How does a small protein hold on to an exposed β-strand? Backbone hydrogen bonds need the right spacing, while the side chains around them must suit a mixture of greasy and charged neighbors. That is the problem posed by this site on a putative calpain-like cysteine peptidase (clan CA, family C2) from Trypanosomatidae.

Target: MYGDRVHYENGQPTYTGDTVVKCFKDNGNGLLFRIVNNDEYRWAFYNDTTNYNMVVKVSFGKDSKVEPLMNTKTWRNERTAEFEFELHIAPTQTEMFIEGEPNGFKMVFTAEDMSTEGGDARELSDHPLATVAPIGRE

Starting minibinder, 70 residues: LKLTKLKTKTFREGDDLVIETIYIDENGNLYLEITTFYKNGTIKQILRVFIGKNGKIIRIVHYPIEEEKQ

The two are predicted to dock like this:
């Protein structure tokens, strides 16, 4: 099994796929794993941390035929006519994301510390760099 | 909230150009932004790491501009 060689630090996913991709691969062990099952046409995510909430945001191209699964939220962007999908994955949890046939996609992954200090949560959400898109280089 | 740039470093990793910038705010929080460019100069990815004054990583945001080419 090709996925059997993946090393997890804090548990293992509860969904089995034929492809596992490390979402933060250039920055350590990956932290978040995208699990693809091409026989079922499904994606899931596994959060292999004990201290970060993971937020996955994906925009699928207009020719995609995908549906949200379970706790995945979706809406249409009125400006682009693209489908936007969002999923939150708690530490050590596996969440089902979508079913179907993607045709082009862009993904943003965010790891947010679960610290119980209330001020930290507010500070993170209001921080200017947290909202900056990679558009325009001046 | 005011950010002060502490350091910018530019280097290559293989064919990619990498620009790292470190900022600090008035509360001592550090912000690291790493932008990676393809050889042709288009953005390949952006990583933003938010580090609290105690050195703890508070938030990591990864923007993979495109996962795969057509």
């Amino acid at each position: 099994m090709y996925g059997d060689r993946v090393h997890y630090e804090n548990g293992q996913p509860t969904y089995t796929g034929d492809t596992v991709v490390k979402c933060f691969k250039d920055n350590g062990n990956g932290l978040l794993f995208r699990i693809v099952n091409n026989d079922e046409y499904r994606w899931a995510f596994y959060n292999d941390t004990t201290n970060y909430n993971m937020v996955v945001k994906v925009s699928f191209g207009k020719d995609s035929k995908v549906e949200p699964l379970m706790n995945t939220k979706t809406w249409r962007n009125e400006r682009t006519a693209e489908f936007e999908f969002e999923l939150h994955i708690a530490p050590t949890q596996t969440e089902m994301f979508i079913e179907g046939e993607p045709n082009g996609f862009k993904m943003v992954f965010t790891a947010e510390d679960m610290s119980t200090e209330g001020g930290d949560a507010r500070e993170l959400s209001d921080h200017p760099l947290a909202t900056v898109a990679p558009i325009g280089r001046e | 909230l005011k950010l002060t740039k502490l350091k910018t470093k530019t280097f290559r990793e293989g064919d990619d150009l990498v620009i790292e910038t470190i900022y600090i705010d008035e509360n001592g929080n550090l912000y690291l932004e790493i932008t990676t460019f393809y050889k042709n100069g288009t953005i390949k990815q952006i990583l933003r790491v938010f580090i609290g004054k105690n050195g703890k990583i508070i938030r990591i945001v990864h923007y993979p501009i495109e996962e795969e080419k057509q």

Every structure and outcome here is computed from models of the two proteins together, and none is measured.

At the start, the binder's fifth strand pairs with target F109, A111 and D113. Each round makes substitutions in the reference, the best design so far, and is compared with it.

Round 1. What does N29H do to a third-strand binder residue with no steady target contact?

Prediction: The ranking hardly moves, and the reference stays. The pose shifts, but histidine finds no lasting partner either.

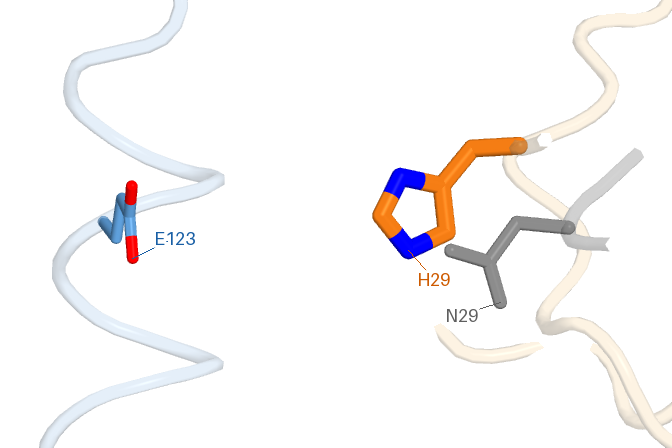
N29H near target E123, with the old side chain gray, the new one orange and target residues blue. These views use one predicted model apiece and draw its polar contacts as dashes; the text follows the consensus of the predictions, so the two can differ.

Round 2. Binder Q45, in the fourth strand, has no steady contact, while V61, in the fifth, rests on target T110. How do Q45I and V61I fare together?

Prediction: The pair ranks lower and is dropped. The model cannot place the binder reliably, so no contacts explain the loss.

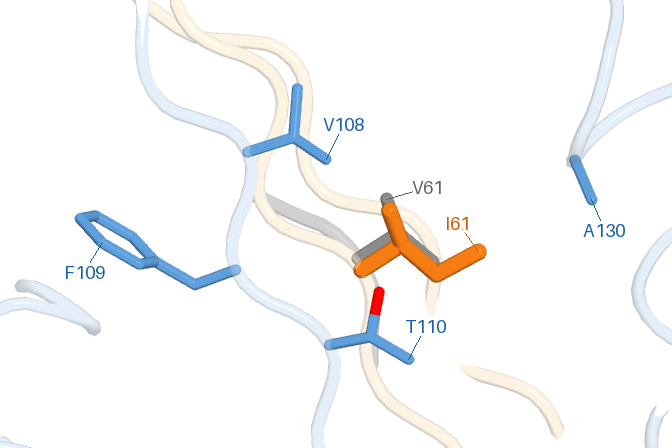
V61I with target V108, F109, T110 and A130.

Round 3. What about I60T with V61I? Binder I60 lies against target F24 and shares backbone hydrogen bonding with A111, while V61 touches T110.

Prediction: This variant comes out far behind, with no dependable pose, and is discarded. A small, polar threonine may cover F24 poorly, though V61I could also contribute.

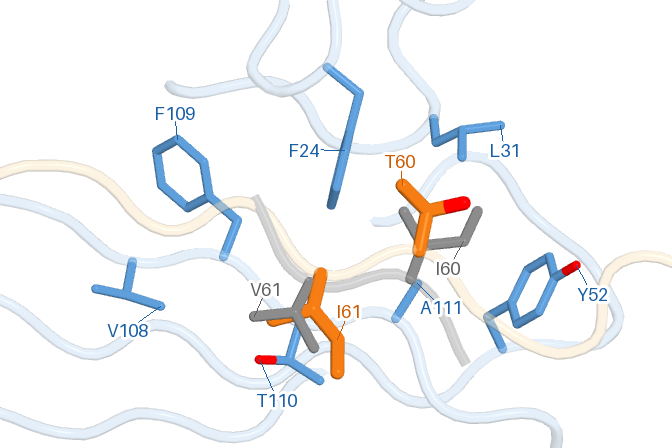
I60T and V61I overlaid on the reference pose, with target residues including F24, T110 and A111.

Round 4. In the fifth strand, binder H62 touches target F24 and hydrogen-bonds to the backbones of C23 and F109. What happens with H62Y?

Prediction: Tyrosine is predicted to bind better, giving a new reference. It gives up the C23 hydrogen bond but keeps the strand pairing and lies against target C23, F24, K25 and F109. Its ring probably fits this largely nonpolar patch better. As the pose shifts, binder Y23 also meets target L129, and binder F50 meets L124.

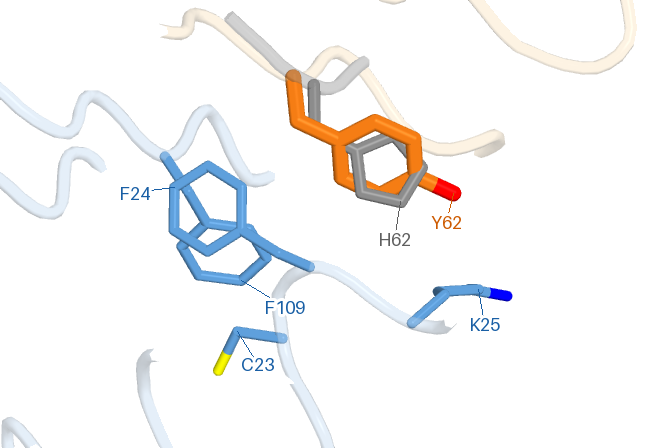
H62Y among target C23, F24, K25 and F109.

Round 5. Binder loop residue K56 forms a salt bridge with target D113 and a hydrogen bond with S115. Does K56R change anything?

Prediction: The two rank about level, so lysine stays. Arginine only grazes D113, and in the shifted pose binder R48 replaces L1 and L3 against target H127. The lysine's bonds may be dispensable, or their loss offset.

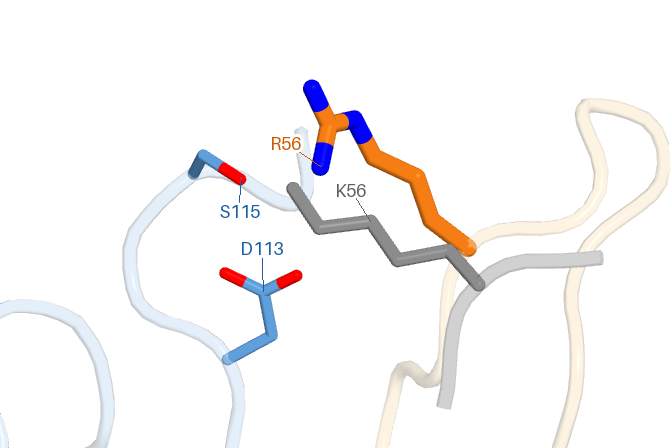
K56R beside target D113 and S115.

Round 6. What follows from R48H and V61A, when binder R48, in the fourth strand, leans on target L129 and V61 on T110?

Prediction: The variant is inferior by the score and is set aside. Its placement is uncertain. Shorter side chains might cover less surface, but their effects cannot be separated.

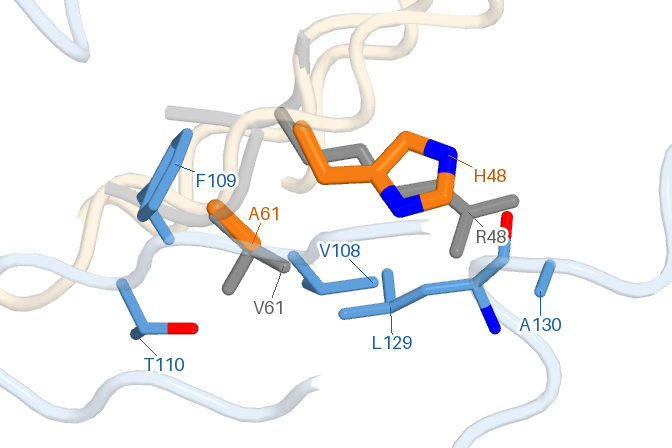
R48H and V61A with target V108, F109, T110, L129 and A130.

Round 7. Does T21I matter, at a second-strand binder position without steady target contact?

Prediction: It makes little difference and is not kept. The greasier isoleucine also fails to engage the target.

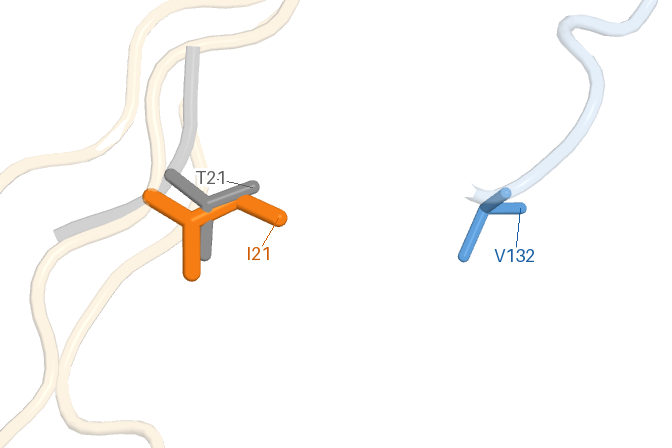
T21I near target V132.

Round 8. Binder E33, in the third strand, brushes target L129, and I60 contacts F24 and the A111 backbone. Where do E33R and I60P lead?

Prediction: The design ranks much lower, has no trustworthy pose and goes no further. Proline lacks the backbone NH used in strand pairing, making it the likelier cause, although the charge reversal is not tested alone.

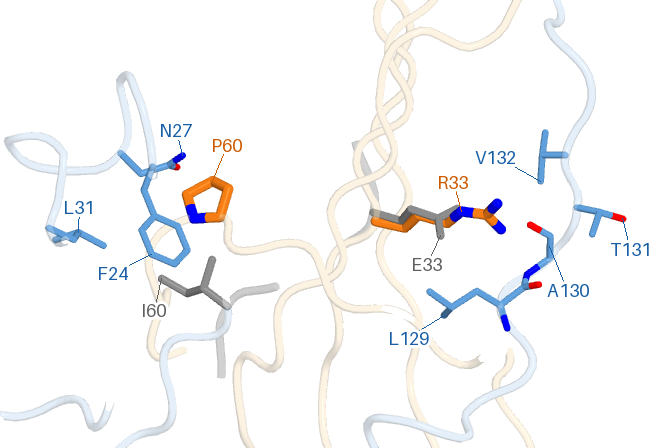
E33R and I60P overlaid on the reference pose, with target residues including F24 and L129.

Round 9. In the binder's tail, E66 has no steady partner and E67 rests on target F105 and M107. What is the effect of E66L and E67Q?

Prediction: The score is about even, and the reference holds. The pose shifts, leucine finds no partner and glutamine just skims F105. Neither negative charge seems essential in this design.

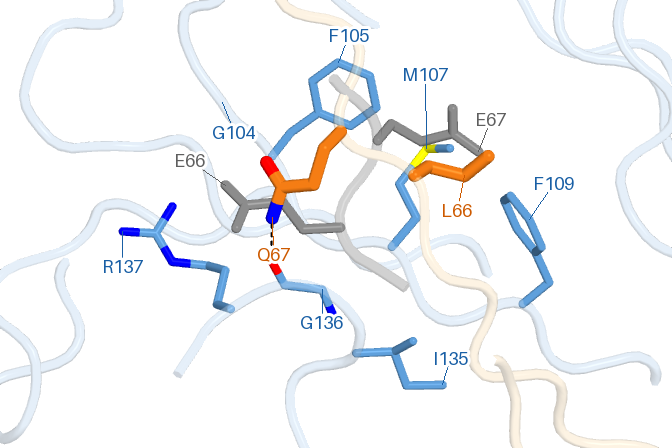
E66L and E67Q with target residues including F105 and M107.

Round 10. How do F50E and Y62W compare with the reference? Fourth-strand binder F50 touches target L124, while Y62 covers C23, F24, K25 and F109.

Prediction: They come out behind and are dropped. Glutamate makes no steady contact, and tryptophan keeps F24 and F109, including the backbone bond, but loses C23 and K25. In the shifted pose, binder Y23 leaves target L129 and binder Y31 leaves L124. A charge beside leucine, an oversized ring, or both could be responsible.

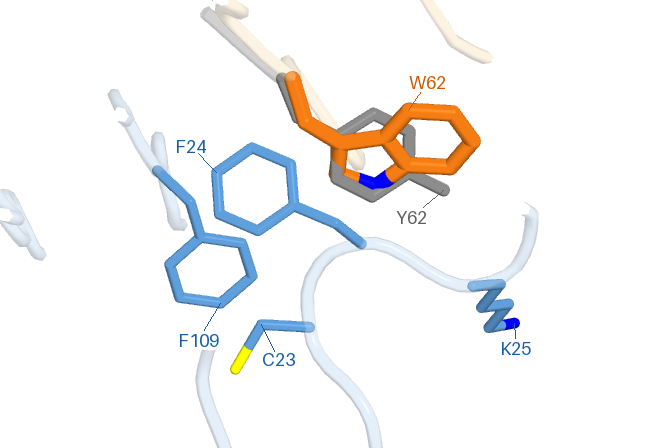
Y62W with target C23, F24, K25 and F109.

Round 11. Binder I19, in the second strand, makes no lasting target contact. What does I19L bring?

Prediction: The ranking is essentially unchanged, so I19 remains. The pose shifts, but leucine is no more engaged.

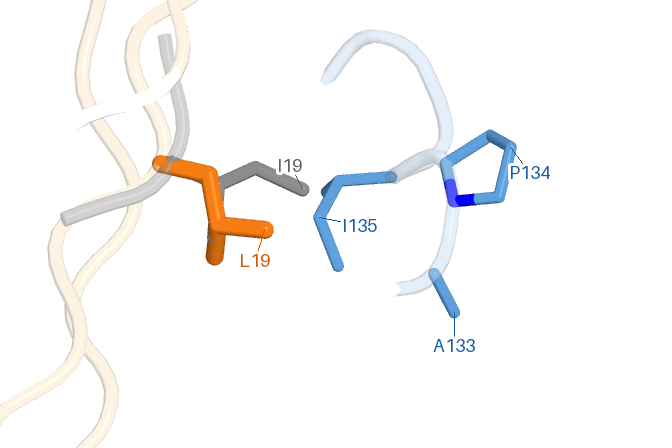
I19L near target A133, P134 and I135.

Round 12. Binder R48 and F50 lie against target L129 and L124, respectively. What happens with R48Y and F50Y?

Prediction: The pair is superior by the score and becomes the reference. Both tyrosines settle on L129, plausibly because their flat rings cover a leucine well. The shift also brings a salt bridge between binder E66 and target K25, while binder L1 leaves target H127. Neither substitution can be credited alone.

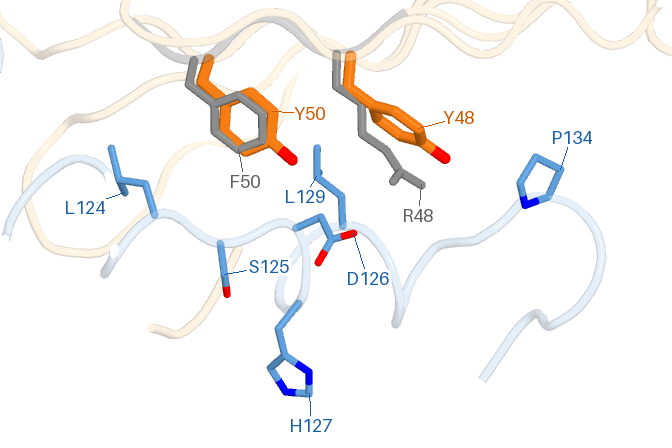
R48Y and F50Y with target residues including L124, H127 and L129.

Round 13. What of I60L and E68N? Binder I60 contacts target F24 and the A111 backbone, whereas E68, in the tail, has no steady partner.

Prediction: This design ranks far higher and takes over as the reference. Leucine keeps both interactions and adds packing against A111. Asparagine touches target K106 and hydrogen-bonds to the M107 backbone. Binder K69 now pairs with the backbone of target F105, binder P64 meets M107, and binder N29 meets L124. A snugger fit and an anchored tail may both contribute.

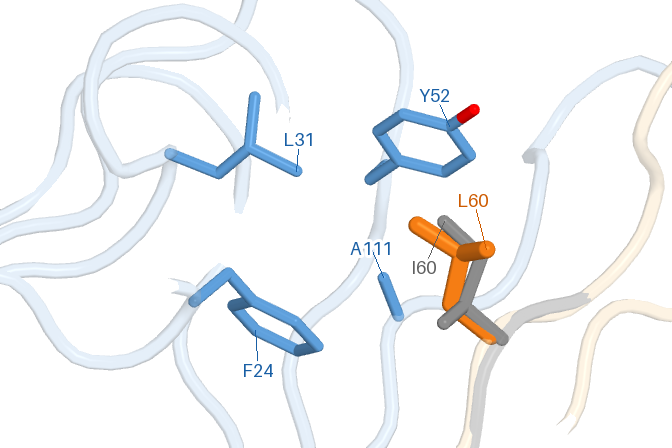
I60L with target F24, L31, Y52 and A111.

Round 14. Binder Q45 now brushes target K25, and Y48 sits on L129. How do Q45R and Y48W fare?

Prediction: The variant comes out ahead and is the new reference. Arginine lies against target D26 and forms a salt bridge with it, while tryptophan rests on P128. The pose shifts, and binder E67 gains a salt bridge with target R34. Charge pairing and a ring against proline are both plausible, unseparated benefits.

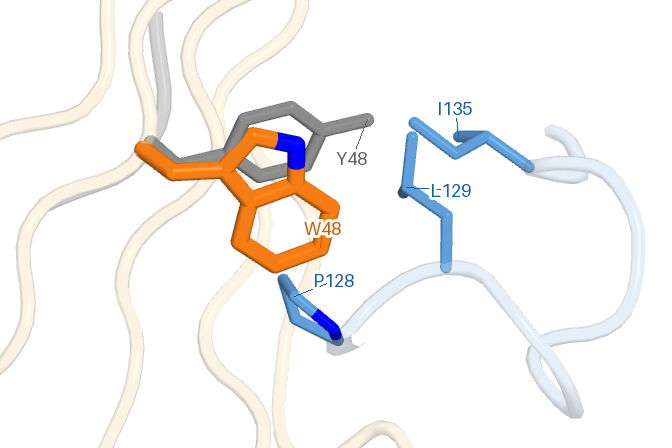
Y48W with target P128, L129 and I135.

Round 15. What do R59H and Y62R do? Fifth-strand binder R59 touches target T110 and forms a salt bridge with E112, and Y62 covers C23, F24 and F109.

Prediction: The design is predicted to bind far worse and is discarded. No reliable pose emerges. It may suffer from losing the bridge, from putting a charge on a nonpolar patch, or both.

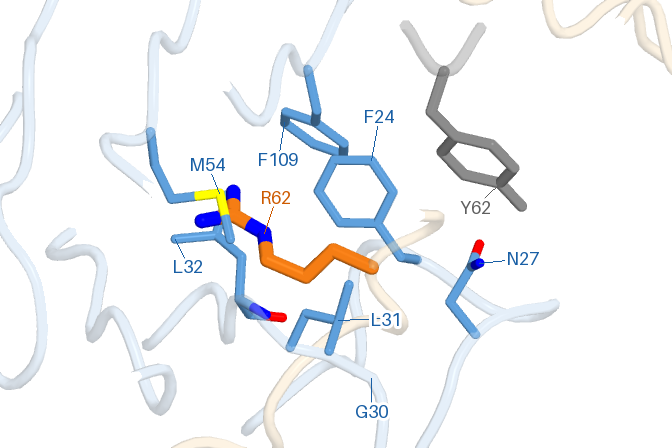
Y62R overlaid on the reference pose, with target residues including F24 and F109.

Round 16. Binder R59 engages target T110 and E112, and P64, just past the fifth strand, rests on M107 and F109. What comes of R59S and P64V?

Prediction: The pair falls far behind, and the reference stands. Serine only grazes target A111, E112 and L124, while valine trades proline's packing for backbone bonding with M107. In the shifted pose, binder L60 reaches target N27 and Y52, and binder E66 bonds to the F105 backbone. However, binder R45 loses target D26 and binder E67 loses its packing on K25. The lost salt bridges and packing probably outweigh the gains.

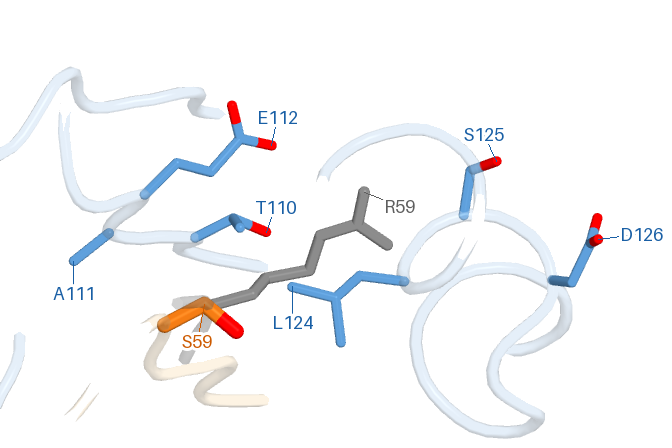
R59S with target residues including T110, A111, E112 and L124.

The best design overall comes from round 14. It carries Q45R, R48W, F50Y, I60L, H62Y and E68N, has a confidently modeled interface and ranks far above the start.

Final sequence: LKLTKLKTKTFREGDDLVIETIYIDENGNLYLEITTFYKNGTIKRILWVYIGKNGKIIRLVYYPIEENKQ

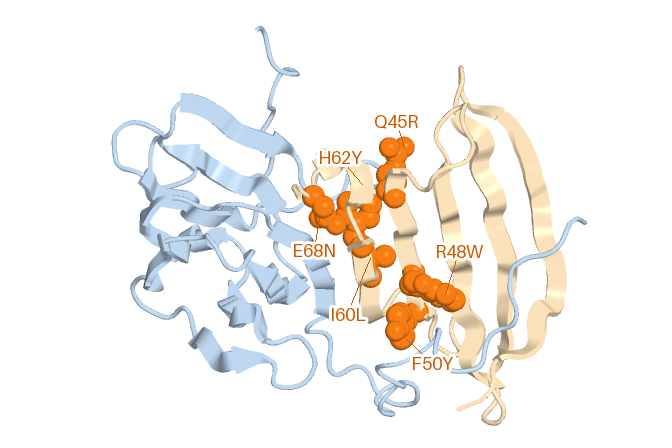
The final complex, with the target pale blue, the binder pale orange and side chains that differ from the start shown as orange spheres.

What does this target want? The predictions favor a paired strand, with binder positions 58, 60 and 62 bonding to the backbones of target D113, A111 and F109. They favor leucine at 60 and tyrosine at 62 to cover target F24, and only that tyrosine's benefit is shown in isolation. Around this core, the best design sets aromatic rings at 48 and 50 against target P128 and L124, and arginines at 45 and 59 against D26 and E112. Its tail rests P64 on target M107 and F109 and bonds N68 to the M107 backbone.

The predictions discourage threonine or proline at binder position 60, arginine or tryptophan at 62, glutamate at 50, and replacing R59, V61 or P64, though each warning comes from paired substitutions. Changes that make no target contact, such as those at 19, 21 and 29, offer little.